Antibody swaps against a Roadblock/LAMTOR2 domain protein

The chemical problem at this site is to cover an exposed, valine-rich patch while accommodating the glutamates, polar helix residues and open backbone around it. The target is a Roadblock/LAMTOR2 domain-containing protein from a Planctomycetota bacterium, and the binder is an antibody Fv. All structures here are modeled, and every effect on binding is a prediction rather than a measurement.

Target sequence: MERILIDLNQVAGVKGSMVVTKEGVVVAEALGPDLETESVAAVSSHVIQVAERALESLGRSAFEQFTMTSAHGRMVFVNLDVGYLVVITKMEMRLEQVAIEVESAARKIRGMGKRI

Starting antibody: VH: QVQLVQSGAEVKKPGSSVKVSCKASGGTFGLHFYGWVRQAPGQGLEWVGSVFPYFNSANYARKFQGRVTITADKSSNIAYMELTSLRFEDTAVYYCARATFLNKSGSPGKKHLVMDVWGQGTTVTVSS VL: QSALTQPPSASGSPGQSVTISCTGTYNDIGDYTAVSWYQQHAGKVPKLMIFEDSNRPSGVPDRFSGSKSGNTASLTVSGLQAEDEADYYCSSSGRGSSIIVFGGGTKLTVL

Backbone model:
């Protein structure tokens, strides 16, 4: 798990990544020195809950992926079924590159969860 | 409803290893943290580490880093704790416990893990 | 040394109230942590009595109450009964953390 997150962080423009449960408990993280784990986990849990509730109110299934963009950067949320991959990037990272790198990491993480 | 049943007592020599098992029944094994807590004779409770079984991802108390391995097998619903390089002071009862959230209505990020279901404990005795 | 400090013992007579304290640093007991209390009778497994500072799990009598102020949490047992004689442990956990710390324990004696 942690190796996948560390490798993702080697991509130019990635500031940090983590895997959290649906309740926002950190399973694994690679956030670097500029990001506080508890703060990122709390924000991520709140955002995810609001998004899931909104989709549920429209009679839709859970989200697969979404991205929040702010003045400070981007947060990408990927549904892993039992938890979420959260990736934080710089504004300068192109959205197409973000999508490719995040999907590659998510695929590897999903492969870990499928082992019986 | 959820029950945790641990493996039987162990007598080990210094320098050896012990692997304690904790079988969960009646719940969603992969979706809860499972913690290990030990209690030396006449002493208090001490957190050893925990595992999230779905990803088999573990976290350890600093004191045990390098000597403990905590794993889970989703197919059998069993969590394991292995402690190596055993010392006399590792003599203790080792409990497994399920860590979960009991507060259903709290704000996001304000919920905290608590150990609500405990196994019966496994006595590990380290002697020559 | 335990991360959380509890008195080693406490006592009271039947029908009285006893309060057990639990003190830590801000990182252990503060705004971003929650305190739980566990009861352990001699030779038995711990049982959860209080979670998230003041909440009781189902089946725990309301004479057990918890509070937190500053860096100190308290367990109060009112209407003290003989069966309340046990060891009591506080613990804390942070938001988004799977790490749990314990106090050293308090032996409660019913006189």
């Amino acid at each position: 798990m942690e190796r996948i997150l560390i490798d993702l962080n080697q991509v130019a423009g990635v500031k940090g990544s983590m895997v959290v449960t649906k309740e926002g408990v950190v399973v694994a993280e690679a956030l670097g020195p500029d990001l506080e784990t508890e703060s990122v986990a709390a924000v991520s849990s709140h955002v995810i809950q609001v998004a899931e509730r909104a989709l549920e109110s429209l009679g839709r299934s859970a989200f697969e992926q979404f991205t929040m963009t702010s003045a400070h950067g981007r947060m990408v949320f990927v549904n892993l079924d039992v938890g979420y991959l959260v990736v934080i990037t710089k504004m300068e990272m192109r959205l197409e590159q973000v999508a490719i790198e995040v999907e590659s990491a998510a695929r590897k993480i999903r492969g870990m969860g499928k082992r019986i | 409803q959820v029950q945790l049943v641990q493996s039987g007592a162990e007598v080990k020599k210094p320098g050896s290893s012990v692997k304690v098992s904790c079988k969960a029944s009646g719940g969603t094994f992969g979706l809860h943290f499972y913690g290990w807590v030990r209690q030396a004779p006449g002493q208090g409770l001490e957190w050893v580490g925990s595992v999230f079984p779905y990803f088999n991802s573990a976290n350890y108390a600093r004191k045990f880093q390098g000597r403990v391995t905590i794993t889970a097998d989703k197919s059998s619903n069993i969590a394991y704790m292995e402690l190596t390089s055993l010392r006399f002071e590792d003599t203790a009862v080792y409990y497994c416990a399920r860590a979960t959230f009991l507060n259903k209505s709290g704000s996001p990020g304000k919920k905290h893990l608590v150990m609500d279901v405990w196994g019966q404990g496994t006595t590990v005795t380290v002697s020559s | 040394q335990s991360a959380l400090t509890q008195p080693p013992s406490a006592s009271g007579s039947p029908g009285q109230s006893v309060t057990i304290s639990c003190t830590g640093t801000y990182n252990d007991i503060g705004d971003y942590t929650a305190v739980s209390w566990y009861q352990q009778h001699a030779g038995k497994v711990p049982k959860l009595m209080i979670f998230e500072d003041s909440n009781r799990p189902s089946g725990v009598p309301d004479r057990f109450s918890g509070s937190k102020s500053g860096n100190t949490a308290s367990l109060t047992v009112s209407g003290l009964q003989a069966e309340d004689e046990a060891d009591y442990y506080c613990s804390s956990s942070g938001r988004g953390s799977s790490i749990i710390v314990f106090g050293g324990g308090t032996k409660l004696t019913v006189l």

Positions run sequentially along each chain, not by an antibody numbering scheme. Antibody residues are marked heavy or light, and all others belong to the target. Each variant is built on the best design so far, the incumbent, and compared with it. Swaps come in pairs, so their individual effects remain uncertain.

Variant 1. The swaps are F to Y at heavy position 101 and G to N at heavy position 109, both in CDR-H3. Heavy F101 packs against target E23 and V25, while heavy G109 grazes S45. Predicted binding weakens relative to the incumbent. The tyrosine keeps E23 but loses V25, and the asparagine finds no steady partner. Heavy S57 also loses its hydrogen bond to the V27 backbone, and heavy S75 leaves I116, suggesting that the added polar groups unsettle the fit.

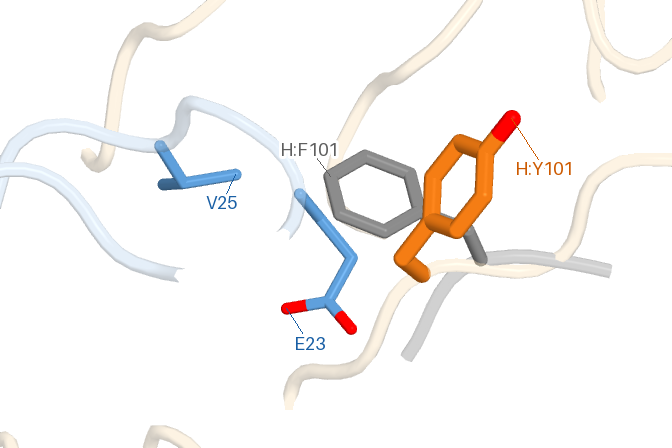
Heavy F to Y at position 101 near target E23 and V25, with the old side chain gray, the new one orange and target residues blue. Each close-up shows one of several predicted models, with close polar atoms joined by dashes; only those that persist from model to model count as bonds in the text.

Variant 2. F goes to Y at heavy position 33 in CDR-H1, and F to W at heavy position 52 in CDR-H2. Both phenylalanines rest on target T21 and V27, and heavy F33 also covers V25. Modeled binding with this pair worsens sharply. No reliable bound arrangement emerges, so there are no new contacts to read. Enlarging two rings that share one patch may overcrowd it.

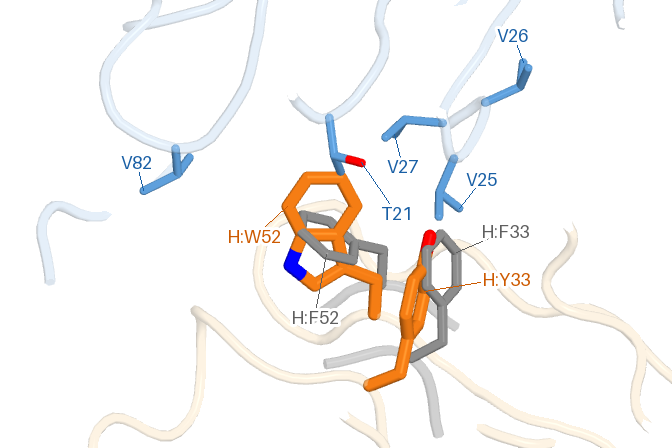
Heavy F to W at position 52 and F to Y at position 33, with target T21, V25, V26, V27 and V82.

Variant 3. In CDR-H3, P becomes S at heavy position 108 and L becomes Y at heavy position 113. The proline lies against target Q49 and the leucine against V25. Expected affinity falls far below the incumbent's, and the antibody's placement becomes uncertain. Removing proline could loosen the loop, or tyrosine could be too bulky beside V25.

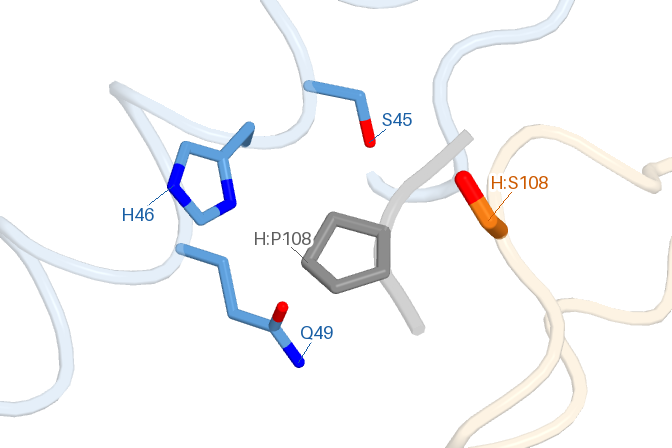
Heavy P to S at position 108, with the variant laid onto the earlier design's pose, near target S45, H46 and Q49.

Variant 4. This variant swaps K to T at heavy position 111 in CDR-H3 and G to R at light position 94 in CDR-L3. Neither original residue has a steady target contact. The prediction is a large improvement, and the variant becomes the incumbent. Heavy T111 hydrogen-bonds to the target E23 backbone and packs against E23 and V25. Light R94 forms a salt bridge with E38, and heavy F101 gains contact with T21. Both swaps plausibly help, as threonine offers a hydroxyl and a methyl to a mixed surface and arginine complements an acid.

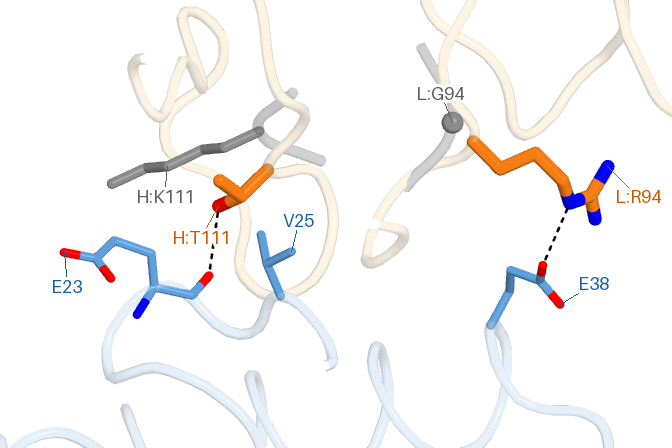
Heavy K to T at position 111 and light G to R at position 94, with target E23, V25 and E38.

Variant 5. The swaps are F to W at heavy position 33, which covers target T21, V25 and V27, and R to Y at light position 95, which brushes E38 and A42. Binding is predicted to be much worse. The tryptophan holds both valines but misses T21, as heavy F101 now does, while the tyrosine has no lasting contact. Heavy F55 picks up G113. The larger ring at heavy 33 may disrupt the shared packing around T21.

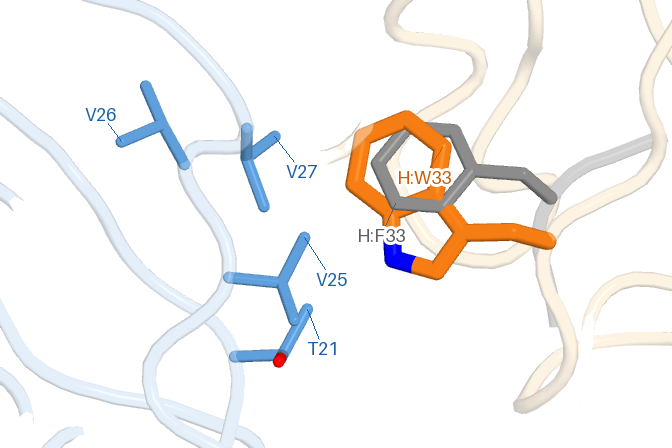
Heavy F to W at position 33, with target T21, V25, V26 and V27.

Variant 6. Y goes to V at heavy position 54 in CDR-H2, and G to F at heavy position 109. The tyrosine spans target V82 and G113, and the glycine skims A42 and S45. Computed affinity drops steeply. Valine reaches only V82. The new phenylalanine meets H46 and heavy F55 adds V19 and V27, but heavy F101 loses T21 and heavy T111 loses its backbone hydrogen bond. The new packing apparently cannot repay those losses.

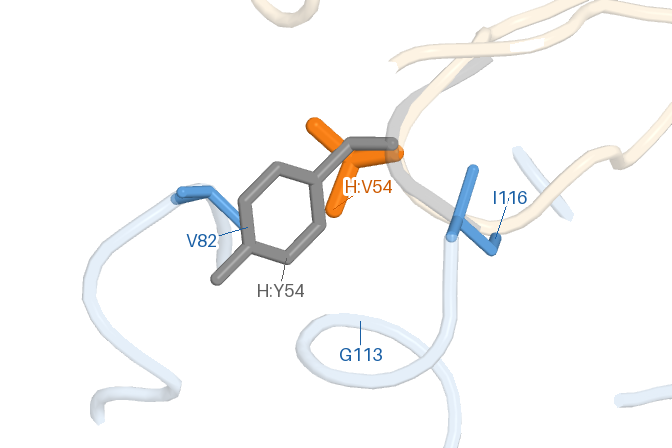
Heavy Y to V at position 54, with target V82, G113 and I116.

Variant 7. S becomes D at heavy position 107 in CDR-H3, and R becomes A at light position 95. The serine has no steady partner, and the arginine only brushes target E38 and A42. Predicted binding improves, making this the new incumbent. Heavy D107 hydrogen-bonds to H46, while light A95 just grazes E38. A carboxylate is a good acceptor for histidine, and trimming a barely engaged arginine may cost little.

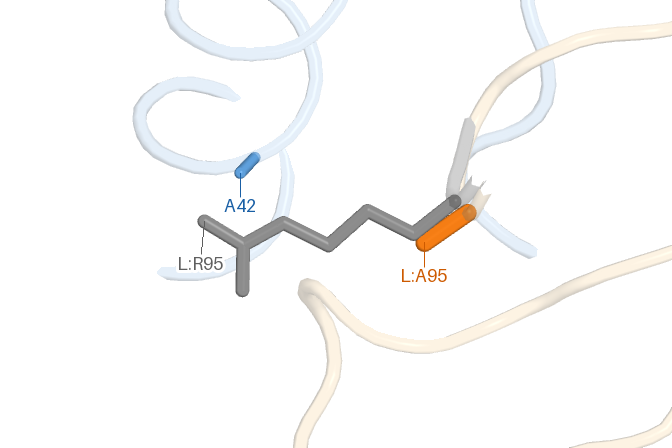
Light R to A at position 95, with target A42.

Variant 8. The swaps are S to Q at heavy position 57 in CDR-H2 and S to W at light position 97 in CDR-L3. In this incumbent the heavy serine only skims target M1, V27 and A28, and the light serine V25 and E38. Modeled binding worsens. Glutamine packs against V27 and A28, tryptophan spreads over V26, E29, T37, E38 and A41, and heavy T111 gains a hydrogen bond to Q49. However, heavy D107 loses its bond to H46, heavy P108 leaves S45, and heavy F55 trades L80 for G113. The extra bulk seems to displace established contacts.

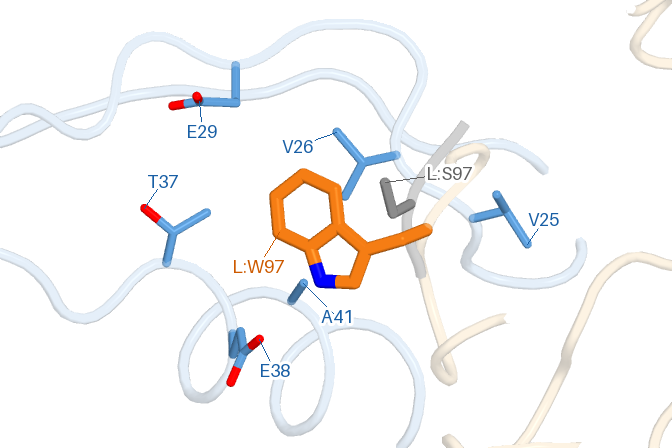
Light S to W at position 97, with target V25, V26, E29, T37, E38 and A41.

Variant 9. F goes to L at heavy position 101, which now packs against target T21, E23 and V25. G goes to A at light position 96, whose backbone hydrogen-bonds to that of V26. Expected affinity decreases greatly. Leucine keeps E23 and V25 but not T21, alanine preserves the backbone bond, and heavy D107 loses its bond to H46. These modest changes do not readily explain so large a drop.

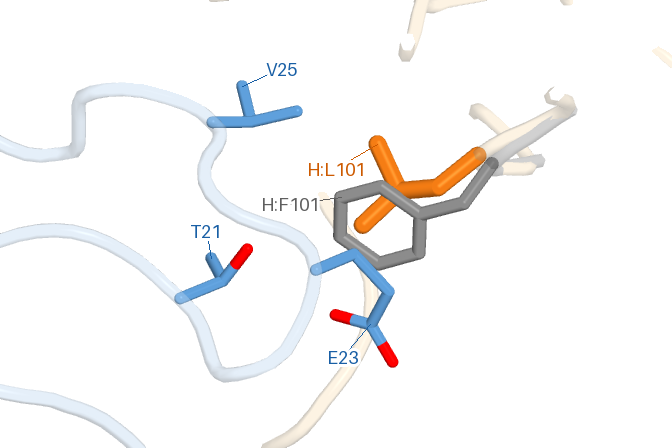
Heavy F to L at position 101, with target T21, E23 and V25.

Variant 10. Y to N at heavy position 54 is paired with F to L at heavy position 101. The tyrosine covers target V82 and G113, and the phenylalanine T21, E23 and V25. Predicted binding is far weaker than the incumbent's, and the model yields no trustworthy complex. Removing rings from two loops at once may sacrifice too much packing, and asparagine is a poor match for V82.

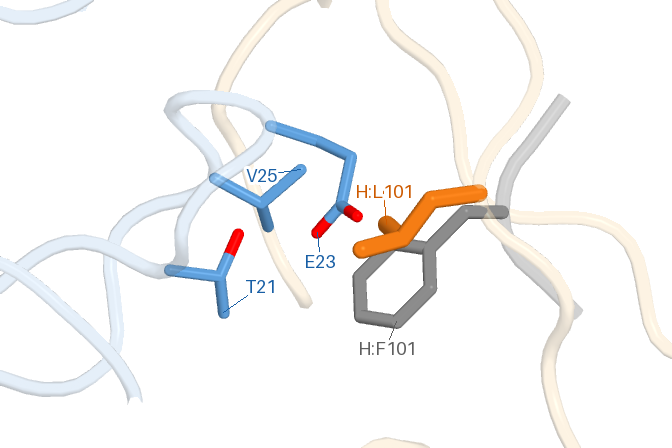
Heavy F to L at position 101, shown with target T21, E23 and V25.

Variant 11. S becomes I at heavy position 57, and P becomes R at heavy position 108. The serine sits loosely by target M1, V27 and A28, while the proline lies along helix residues S45, H46 and Q49. Computed binding worsens substantially. Isoleucine packs against M1 and V27, but arginine barely reaches Q49. Heavy D107 loses its bond to H46, heavy F101 leaves T21, and heavy F55 again trades L80 for G113. As in variant 3, the proline may be needed to hold CDR-H3 against the helix.

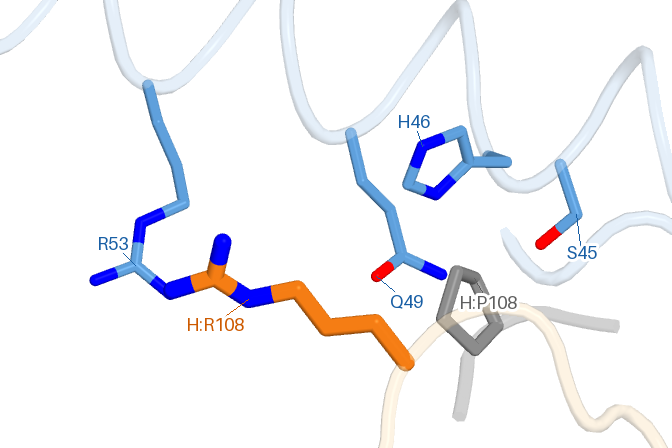
Heavy P to R at position 108, with target S45, H46, Q49 and R53.

Variant 12. The swaps are S to A at heavy position 57, which skims target M1, V27 and A28, and R to V at light position 94, which in this incumbent only brushes E36 and E38. Affinity is predicted to decrease. Alanine stays marginal, valine packs against E38, and the heavy D107 bond to H46 disappears. Even a loosely placed arginine may offer attraction to the glutamates that valine cannot, though the lost serine hydroxyl could also matter.

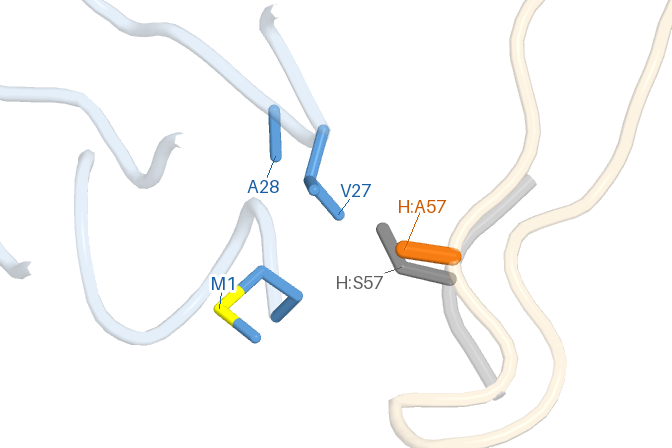
Heavy S to A at position 57, with target M1, V27 and A28.

Variant 13. L goes to V at heavy position 31 in CDR-H1, and Y to L at heavy position 54. Both original residues rest on target V82, and the tyrosine also on G113. Modeled binding weakens greatly. Heavy V31 loses steady contact, although heavy L54 retains both partners. Heavy F55 shifts from L80 to V27, and heavy P108 leaves S45. Together with variants 6 and 10, this suggests that a flat ring at heavy 54 seats the loop better than smaller side chains do.

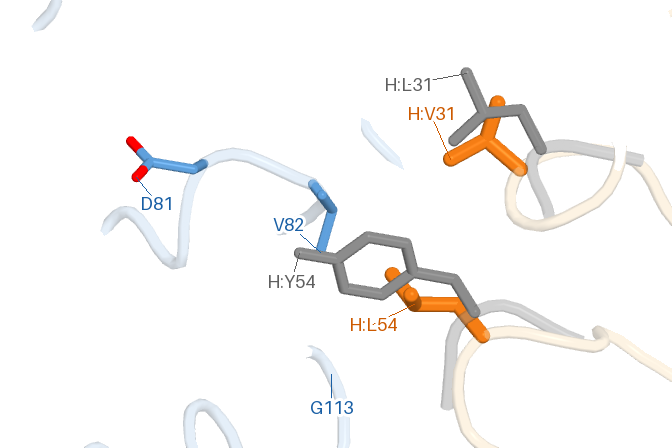
Heavy Y to L at position 54 and L to V at position 31, with target D81, V82 and G113.

Variant 14. F becomes H at heavy position 33, over target T21, V25 and V27, and S becomes N at heavy position 57, loosely beside M1, V27 and A28. Predicted binding is much worse, and no dependable binding geometry is found. Histidine would put polar nitrogens against valines. With variants 2 and 5, this hints that heavy 33 needs both the size and the nonpolar character of phenylalanine.

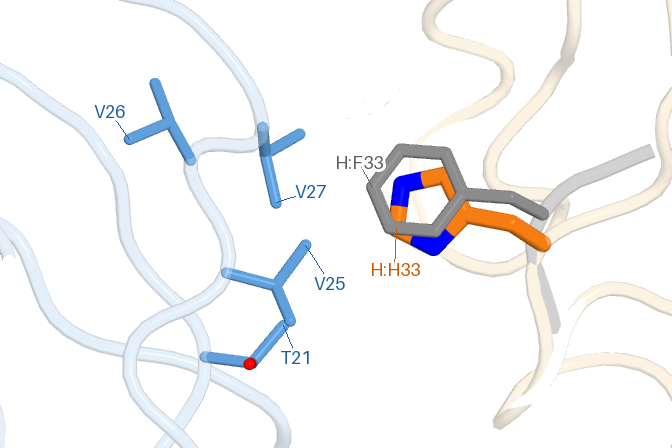
Heavy F to H at position 33, with target T21, V25, V26 and V27.

Variant 15. The swaps are L to T at heavy position 31, which touches target V82, and G to N at light position 96, which pairs backbone to backbone with V26. Expected affinity increases, and this variant takes over as incumbent. Threonine maintains the V82 contact. Asparagine keeps the V26 bond, adds a hydrogen bond to the G24 backbone, and packs against G24, A41 and A42. The gain plausibly comes from a small amide filling space while satisfying exposed backbone.

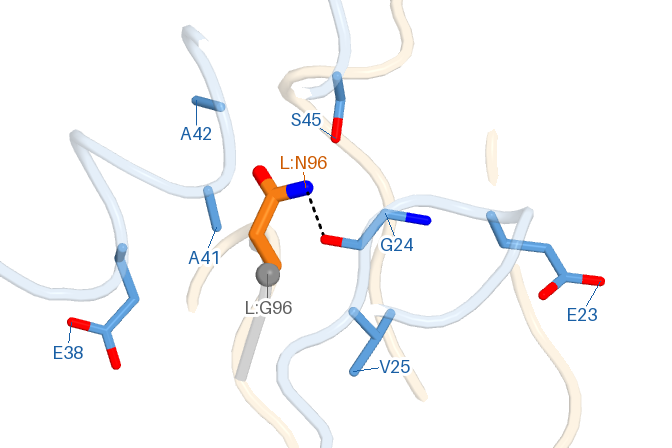
Light G to N at position 96, with target E23, G24, V25, E38, A41, A42 and S45.

Variant 16. F goes to P at heavy position 101, which covers target T21, E23 and V25, and G to S at heavy position 109, which grazes A42 and H46. Predicted binding is about unchanged, and the incumbent stays. Proline touches only E23, and heavy P108 leaves H46. Meanwhile serine packs against A42, and the heavy G106 backbone hydrogen-bonds to Q49. These gains, or a stiffer loop, may offset the missing ring.

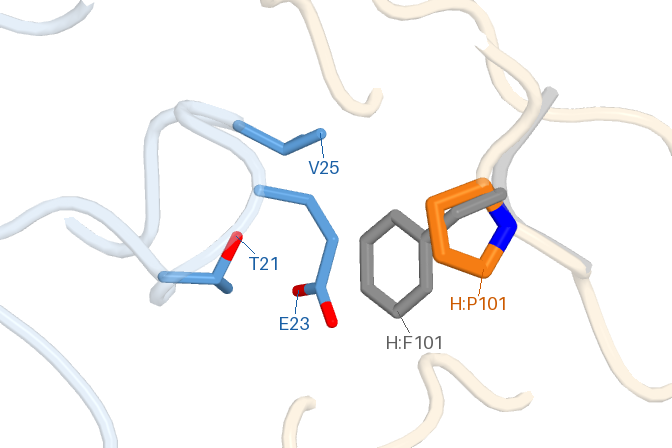
Heavy F to P at position 101, with target T21, E23 and V25.

The best design overall is variant 15, predicted to bind far better than the start, with a confidently modeled interface. It carries heavy T31, D107 and T111 and light R94, A95 and N96, accumulated from variants 4, 7 and 15.

Final antibody: VH: QVQLVQSGAEVKKPGSSVKVSCKASGGTFGTHFYGWVRQAPGQGLEWVGSVFPYFNSANYARKFQGRVTITADKSSNIAYMELTSLRFEDTAVYYCARATFLNKSGDPGKTHLVMDVWGQGTTVTVSS VL: QSALTQPPSASGSPGQSVTISCTGTYNDIGDYTAVSWYQQHAGKVPKLMIFEDSNRPSGVPDRFSGSKSGNTASLTVSGLQAEDEADYYCSSSRANSSIIVFGGGTKLTVL

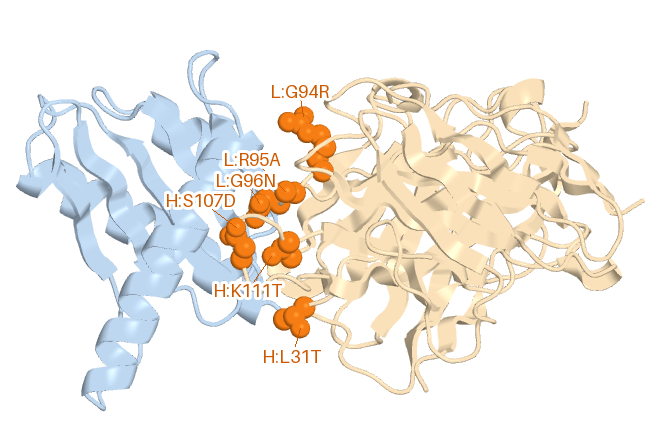
The whole final complex, with the target pale blue, the antibody pale orange and side chains that differ from the start as orange spheres.

For this target, the predictions favor keeping an aromatic core. Heavy F33 and F52 cover the patch formed by target T21, V25 and V27, supported by heavy F101 and L113. Heavy Y54 spans V82 and G113, and heavy F55 meets M1, L80, V82 and I109. The ring at heavy 101 appears negotiable, since proline is tolerated there alongside serine at heavy 109.

Around that core, the predictions favor compact polar residues with specific partners: heavy T111 for the E23 backbone, light N96 for the G24 and V26 backbone, heavy S57 and N59 for the V27 backbone, and heavy D107 for H46. They also favor a positive charge at light 94 facing E38, and proline at heavy 108 against the helix. They argue against enlarging heavy 33 or making it polar, shrinking heavy 54, and adding bulk at the rim where new contacts come at the expense of existing ones.